Target, the D-alanyl carrier protein of Bacilli: MNIQETVLNILEDITGTDEVVNNQDIQLFEEGLLDSLATVQLLVEIEGQLGIQVPVSDFDREVWGTPKQIIQQVEALQ

Starting design, a minibinder of 85 residues: SMREERRKKRLAKIAKLALEYIKVQGGKEDGLAEEVYEYLMKSIKADKGSEEALKYIKRAERVLKKMKDEEFKNMIKKLIKLMLQ

A model of the two together, with the target as the first chain:
């Protein structure tokens, strides 16, 4: 399973909605779909499923705020 | 069981990153946050649903009540809900 597919599956599971799969430009924090705990869960799952360790200090709501942006950020860390 | 060990590993990683999350924000309450973290880790290591596990959750909650950082408090309350599932 590729990075895009994996990240979208993680986001769908954490948020409880397929909106994150169907609209990769959705503003996750503004829409209340992610919060601080969900962010931590996301980073734990990215490491567990993809082997990519994302430091908490790298997370920035301004450039990690949509599914598309999260995918791009994770791809850059390979 | 392997399922319970995977659950413990996931919860421990979440707890560790939650502590790092609040520390990156430069809070004054790092000492209290570390106390909360240590009690959560003791609860996670104990048998799920045991009196020991619940004892450490209650201790974590008492430390949490002393804290003023509402974002951290809300995060930890949600983490405790995950631990009790």
């Amino acid at each position: 399973m590729n990075i895009q597919e994996t990240v979208l599956n993680i986001l769908e599971d954490i948020t409880g909605t397929d909106e994150v799969v169907n609209n990769q430009d959705i503003q996750l924090f503004e829409e209340g779909l992610l919060d601080s705990l969900a962010t931590v869960q996301l980073l734990v799952e990215i490491e567990g499923q993809l082997g990519i360790q994302v430091p908490v200090s790298d997370f920035d709501r301004e450039v990690w705020g949509t599914p598309k942006q999260i995918i791009q950020q994770v791809e850059a860390l390979q | 069981s392997m399922r319970e060990e995977r659950r413990k590993k996931r919860l421990a990683k979440i707890a560790k990153l939650a502590l790092e999350y609040i520390k990156v924000q430069g809070g004054k309450e790092d000492g209290l946050a570390e106390e909360v973290y240590e009690y959560l880790m003791k609860s996670i290591k104990a048998d799920k649903g045991s009196e020991e596990a619940l004892k450490y959750i209650k201790r974590a909650e008492r430390v949490l009540k002393k804290m003023k950082d509402e974002e951290f408090k809300n995060m930890i309350k949600k983490l405790i809900k995950l631990m009790l599932q």

The site on the target was largely helical, with nonpolar L37, V40, V44 and V56 lying among polar S36 and S57 and charged D35, E45 and R61. The binder approached it with helices 1 and 4. All structures and binding changes described here were computed, and none was checked by experiment.

The starting design was the first lead, and each candidate was made from, and compared with, the current lead.

## Candidate 1: positions 13 and 79

Replacing K with T at position 13 and L with M at position 79 gave a large predicted loss. In helix 1, T13 still lay against target V44, as the lysine had. In helix 4, M79 only grazed target L37, like the leucine before it. These nearly unchanged contacts did not explain the loss.

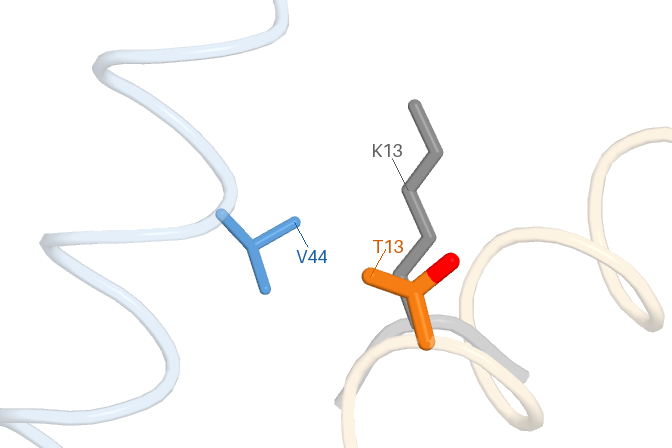
K to T at position 13 beside target V44, with the old side chain gray, the new one orange and the target blue. The close-ups each come from a single predicted structure, whose polar contacts are dashed; some don't hold up in repeat predictions, and the text doesn't count them.

## Candidate 2: position 24

V to A at position 24 was computed to be unfavorable. The helix 1 valine had rested against target S57, whereas alanine made no lasting contact. A lone methyl group was probably too short to reach.

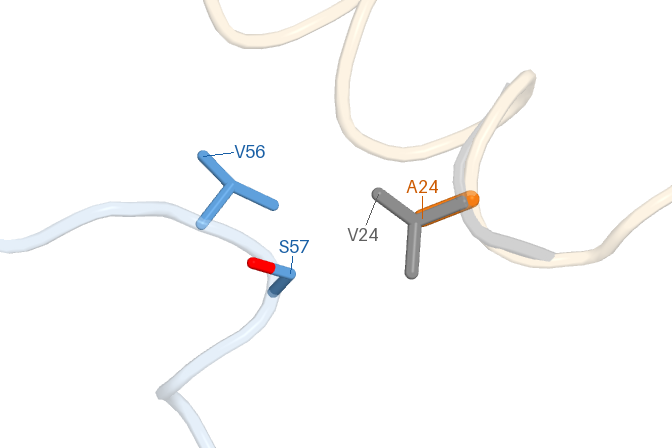
V to A at position 24, with target V56 and S57.

## Candidate 3: positions 17 and 24

With L to F at position 17 and V to G at position 24, the candidate was a much poorer predicted binder. It could not be placed reliably on the target. L17 had contacted target V40, V44 and V56, where a rigid ring may have fitted badly, while glycine removed the side chain that reached target S57.

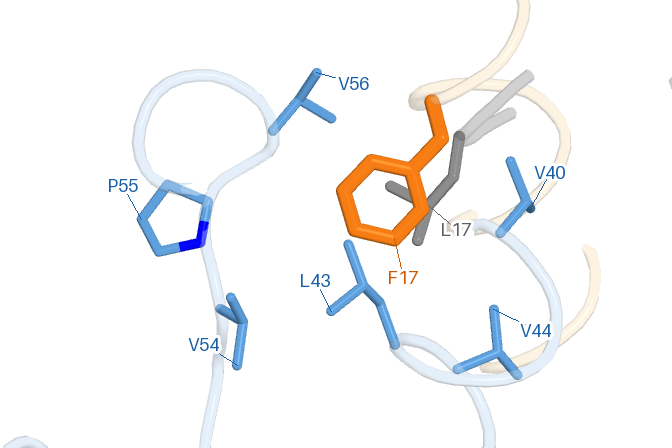
L to F at position 17, with target V40, L43, V44, V54, P55 and V56.

## Candidate 4: positions 10 and 20

R to Q at position 10, together with E to P at position 20, was predicted to make binding far weaker. No dependable arrangement of the complex emerged. Neutral glutamine could not reproduce the salt bridge from R10 to target E45. E20 had only brushed target V56, but proline lacks a backbone amide hydrogen and may have disrupted helix 1.

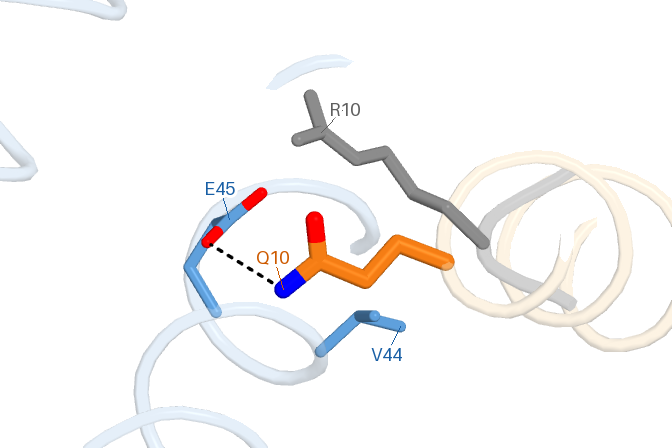
R to Q at position 10, with target V44 and E45.

## Candidate 5: positions 14 and 18

The pairing of I to M at position 14 and A to L at position 18 was computed to be strongly unfavorable. I14 had sat against target V40 and V44, but methionine met the polar target Q41 instead. Where A18 had skimmed target V40, leucine skimmed both L37 and V40. The pair apparently gave up nonpolar packing and gained little from the added bulk.

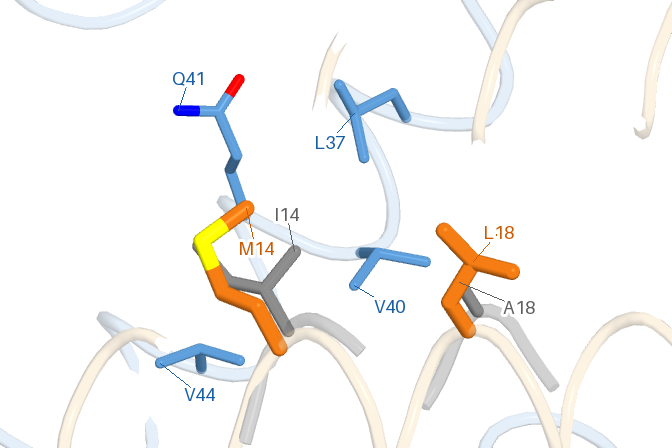
I to M at position 14 and A to L at position 18, with target L37, V40, Q41 and V44.

## Candidate 6: positions 71 and 78

E to D at position 71 and K to R at position 78 produced a large predicted loss. The binder's placement became uncertain. In helix 4, E71 had hydrogen-bonded to target S36 and formed a salt bridge with target R61, while K78 had paired with target D35 and leaned on L37. Both charges were conserved, suggesting that reach or shape mattered at one or both positions.

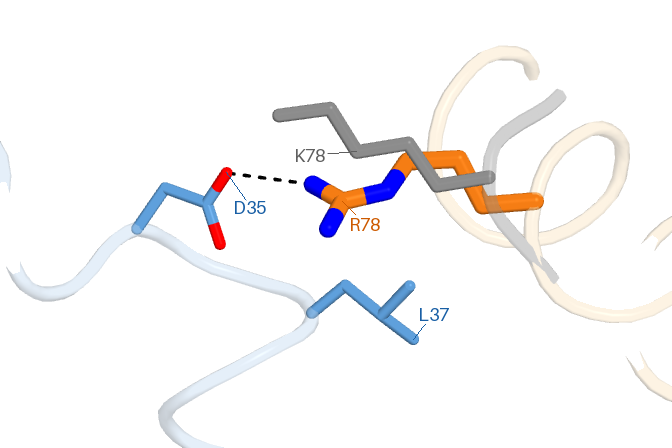
K to R at position 78, with target D35 and L37.

## Candidate 7: positions 10 and 18

A candidate carrying R to Y at position 10 and A to L at position 18 was predicted to bind far more weakly. Its position on the target was unresolved. Tyrosine removed the charge facing target E45, and leucine again added bulk near target V40. Either could have been responsible.

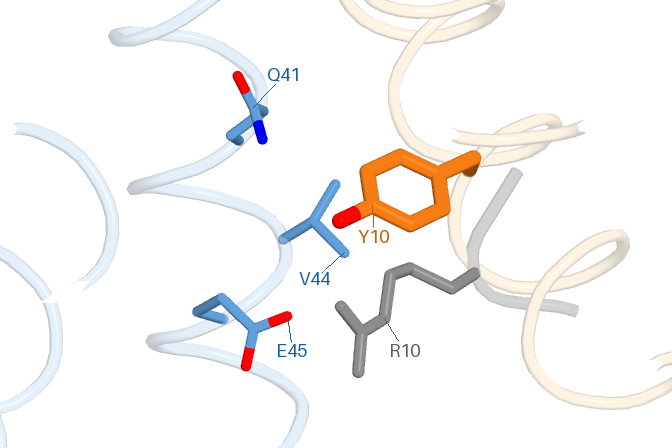
R to Y at position 10, overlaid on the lead's pose, with target Q41, V44 and E45.

## Candidate 8: positions 13 and 17

K to Y at position 13 with L to S at position 17 made a much poorer predicted binder. No credible binding geometry was found. A ring replaced the flexible chain lying on target V44, and a hydroxyl replaced the leucine among target V40, V44 and V56. Those valine side chains offered no hydrogen-bonding partner, which may have penalized serine.

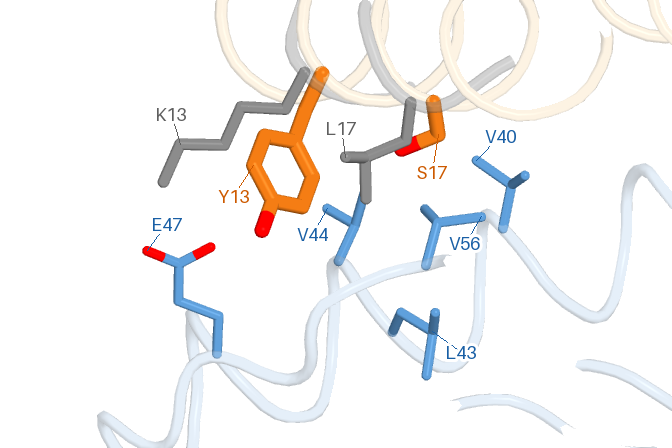
L to S at position 17 and K to Y at position 13, overlaid on the lead's pose, with target V40, L43, V44, E47 and V56.

## Candidate 9: positions 65 and 82

K to E at position 65 and L to I at position 82 brought a predicted gain. Position 65, in helix 3, had no persistent target contact before or after, and I82 in helix 4 grazed target L37 and Q41 just as leucine had. The contacts offered no explanation. This candidate became the current lead.

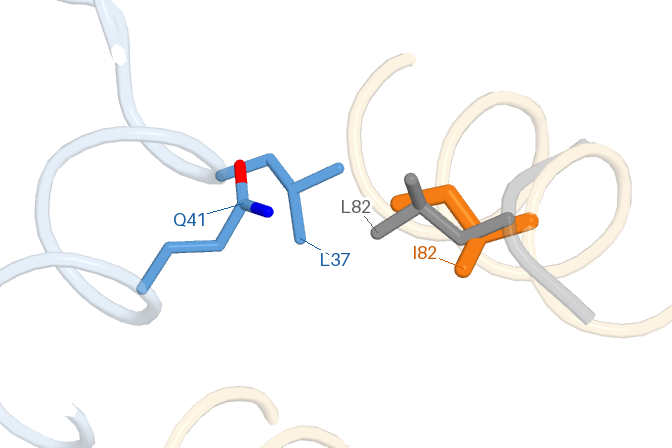
L to I at position 82, with target L37 and Q41.

## Candidate 10: position 71

E to W at position 71 was computed to be highly unfavorable. The complex no longer had a well-defined arrangement. The large, neutral indole could not substitute for a carboxylate that accepted a hydrogen bond from target S36 and paired with target R61. Lost polar interactions, crowding or both probably accounted for the result.

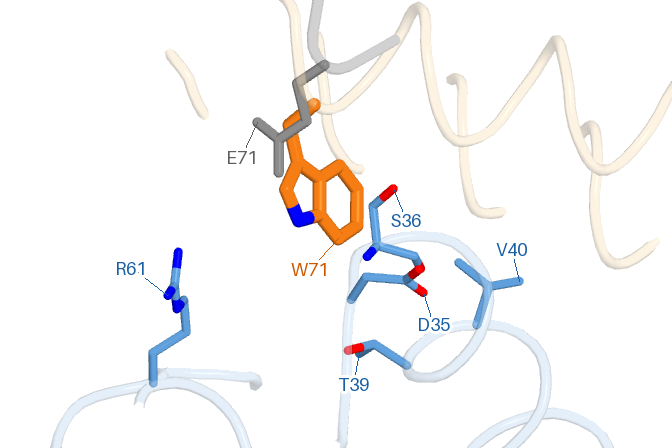
E to W at position 71, with target D35, S36, T39, V40 and R61.

## Candidate 11: position 17

With L to G at position 17, the binder was predicted to bind more tightly. In the current lead, leucine had rested on target V40 and V56, which glycine scarcely touched. Elsewhere, binder I14 moved its contact from target V40 to V44, and binder L79 settled against target L37.

Removing the side chain may have let the helices seat differently. Smallness alone was not an established explanation, since serine here had been part of a large predicted loss, albeit with a second replacement. G17 was carried forward.

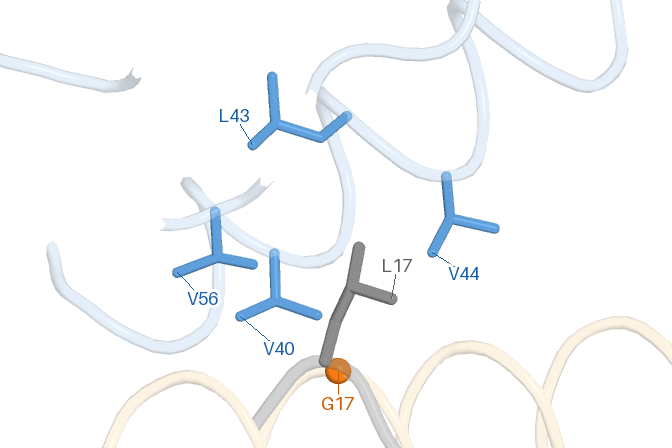
L to G at position 17, with target V40, L43, V44 and V56.

## Candidate 12: positions 17 and 18

G to P at position 17 and A to R at position 18 led to a large predicted loss. The binder could not be positioned with confidence. Both original residues had been in light contact with target V40, and G17 also with V56. Proline may have distorted helix 1, while arginine brought bulk and charge to a nonpolar surface.

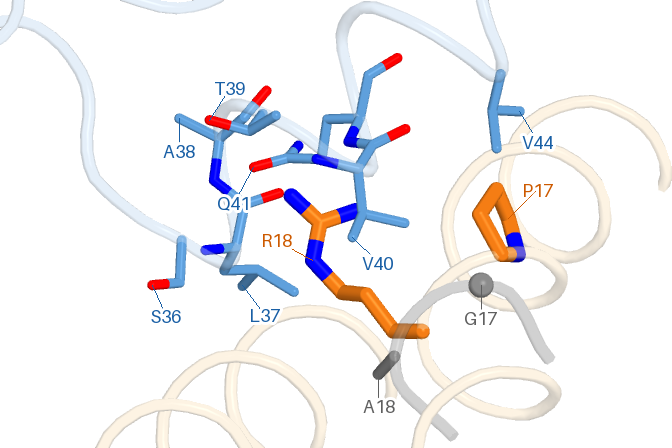
A to R at position 18 and G to P at position 17, overlaid on the lead's pose, with target S36 through Q41 and V44.

## Candidate 13: positions 18 and 22

Combining A to S at position 18 with I to H at position 22 gave a better predicted binder. Serine brushed target L37 as well as V40, and position 22, also in helix 1, remained without a steady target contact. Binder Y21 lost its hydrogen bond to target S36, and binder E71 lost its packing against that residue. The contacts therefore did not account for the gain, and neither replacement could be credited alone. Both entered the current lead.

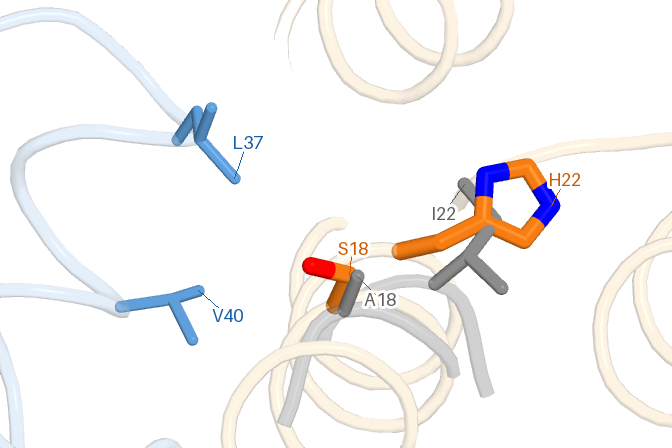
A to S at position 18 and I to H at position 22, with target L37 and V40.

## Candidate 14: positions 13 and 78

K to I at position 13 and K to M at position 78 were together computed to be very unfavorable. No reliable complex resulted. Methionine resembled lysine in shape but could not form its salt bridge with target D35. Isoleucine put a branched side chain where a flexible one had lain on target V44, so the cause remained ambiguous.

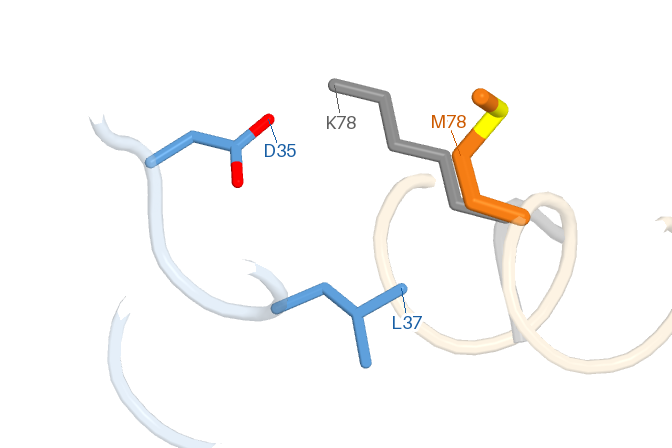
K to M at position 78, overlaid on the lead's pose, with target D35 and L37.

## Candidate 15: positions 13 and 78

The candidate with K to E at position 13 and K to D at position 78 was predicted to bind more weakly. E13 kept the contact with target V44, but D78 placed a negative charge near target D35. Exchanging attraction for repulsion was a plausible cause, although it did not explain why this loss was smaller than the preceding one.

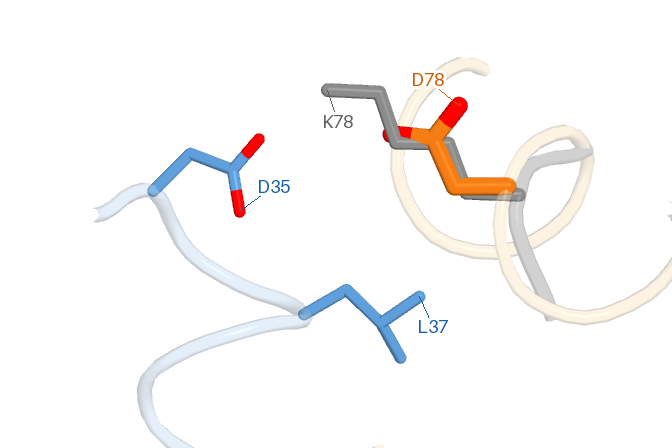
K to D at position 78, with target D35 and L37.

## Candidate 16: positions 13 and 82

K to Y at position 13 and I to V at position 82 resulted in a predicted loss. Tyrosine maintained the packing on target V44, and valine still skimmed target L37 and Q41. Binder Y21, however, no longer rested on target V56, which suggested a small shift of helix 1 that cost nonpolar contact.

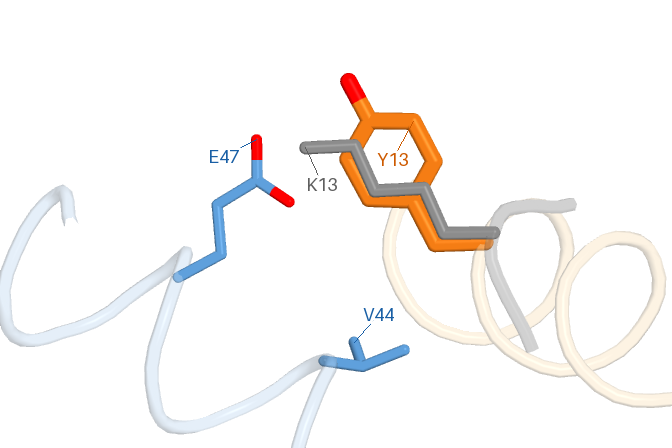
K to Y at position 13, with target V44 and E47.

## Candidate 17: positions 14 and 20

I to K at position 14 with E to N at position 20 yielded a far poorer predicted binder. Its docking was uncertain. In the current lead, I14 lay against target V44 and E20 against target V56. Lysine may have brought charge too close to the nonpolar patch, while asparagine was shorter than glutamate and less suited to a helix.

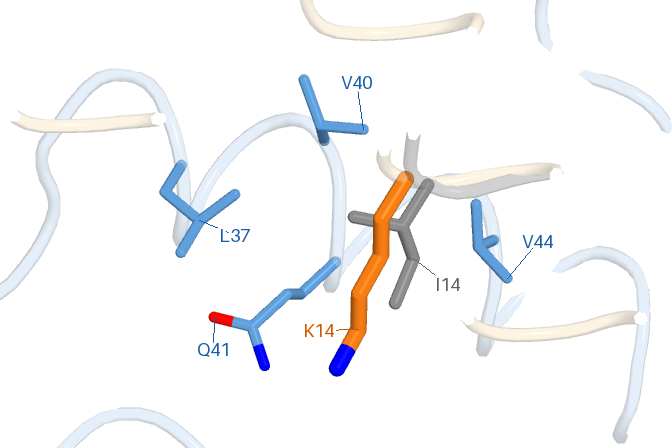
I to K at position 14, overlaid on the lead's pose, with target L37, V40, Q41 and V44.

## The final design and the target's preferences

Candidate 13 was the best overall and a far better predicted binder than the start, with a confidently modelled interface. It carried L to G at position 17, A to S at 18, I to H at 22, K to E at 65 and L to I at 82.

Final sequence: SMREERRKKRLAKIAKGSLEYHKVQGGKEDGLAEEVYEYLMKSIKADKGSEEALKYIKRAERVLEKMKDEEFKNMIKKLIKIMLQ

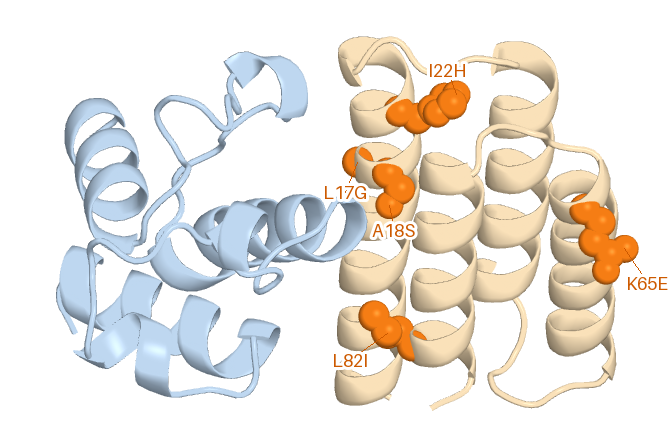
The final complex, with the target pale blue, the binder pale orange and side chains that differ from the start as orange spheres.

The predictions favored a broad cover of hydrocarbon over the target's nonpolar patch. In helix 1, I14 and the long chain of K13 met target V44, E20 met V56, the Y21 ring spanned S36, V40 and V56, and V24 reached V56 and S57. In helix 4, M75 lay on target S36 and L37, and L79 on L37. Glycine was preferred to leucine at binder position 17, and the best designs kept position 18 small.

At the polar edge, the predictions favored glutamate at binder position 71 for a hydrogen bond to target S36, and lysine at 78 for a salt bridge with target D35. The initial salt bridges to target E45 and R61 were not among the final contacts, although both candidates that replaced binder R10 fared badly.

The clearest replacements to avoid were tryptophan at 71 and alanine at 24, each computed to be unfavorable alone. Evidence from paired replacements also argued against proline in helix 1, bulk at 18, and any tested departure from K13, I14 or K78, including those that conserved charge or nonpolar character.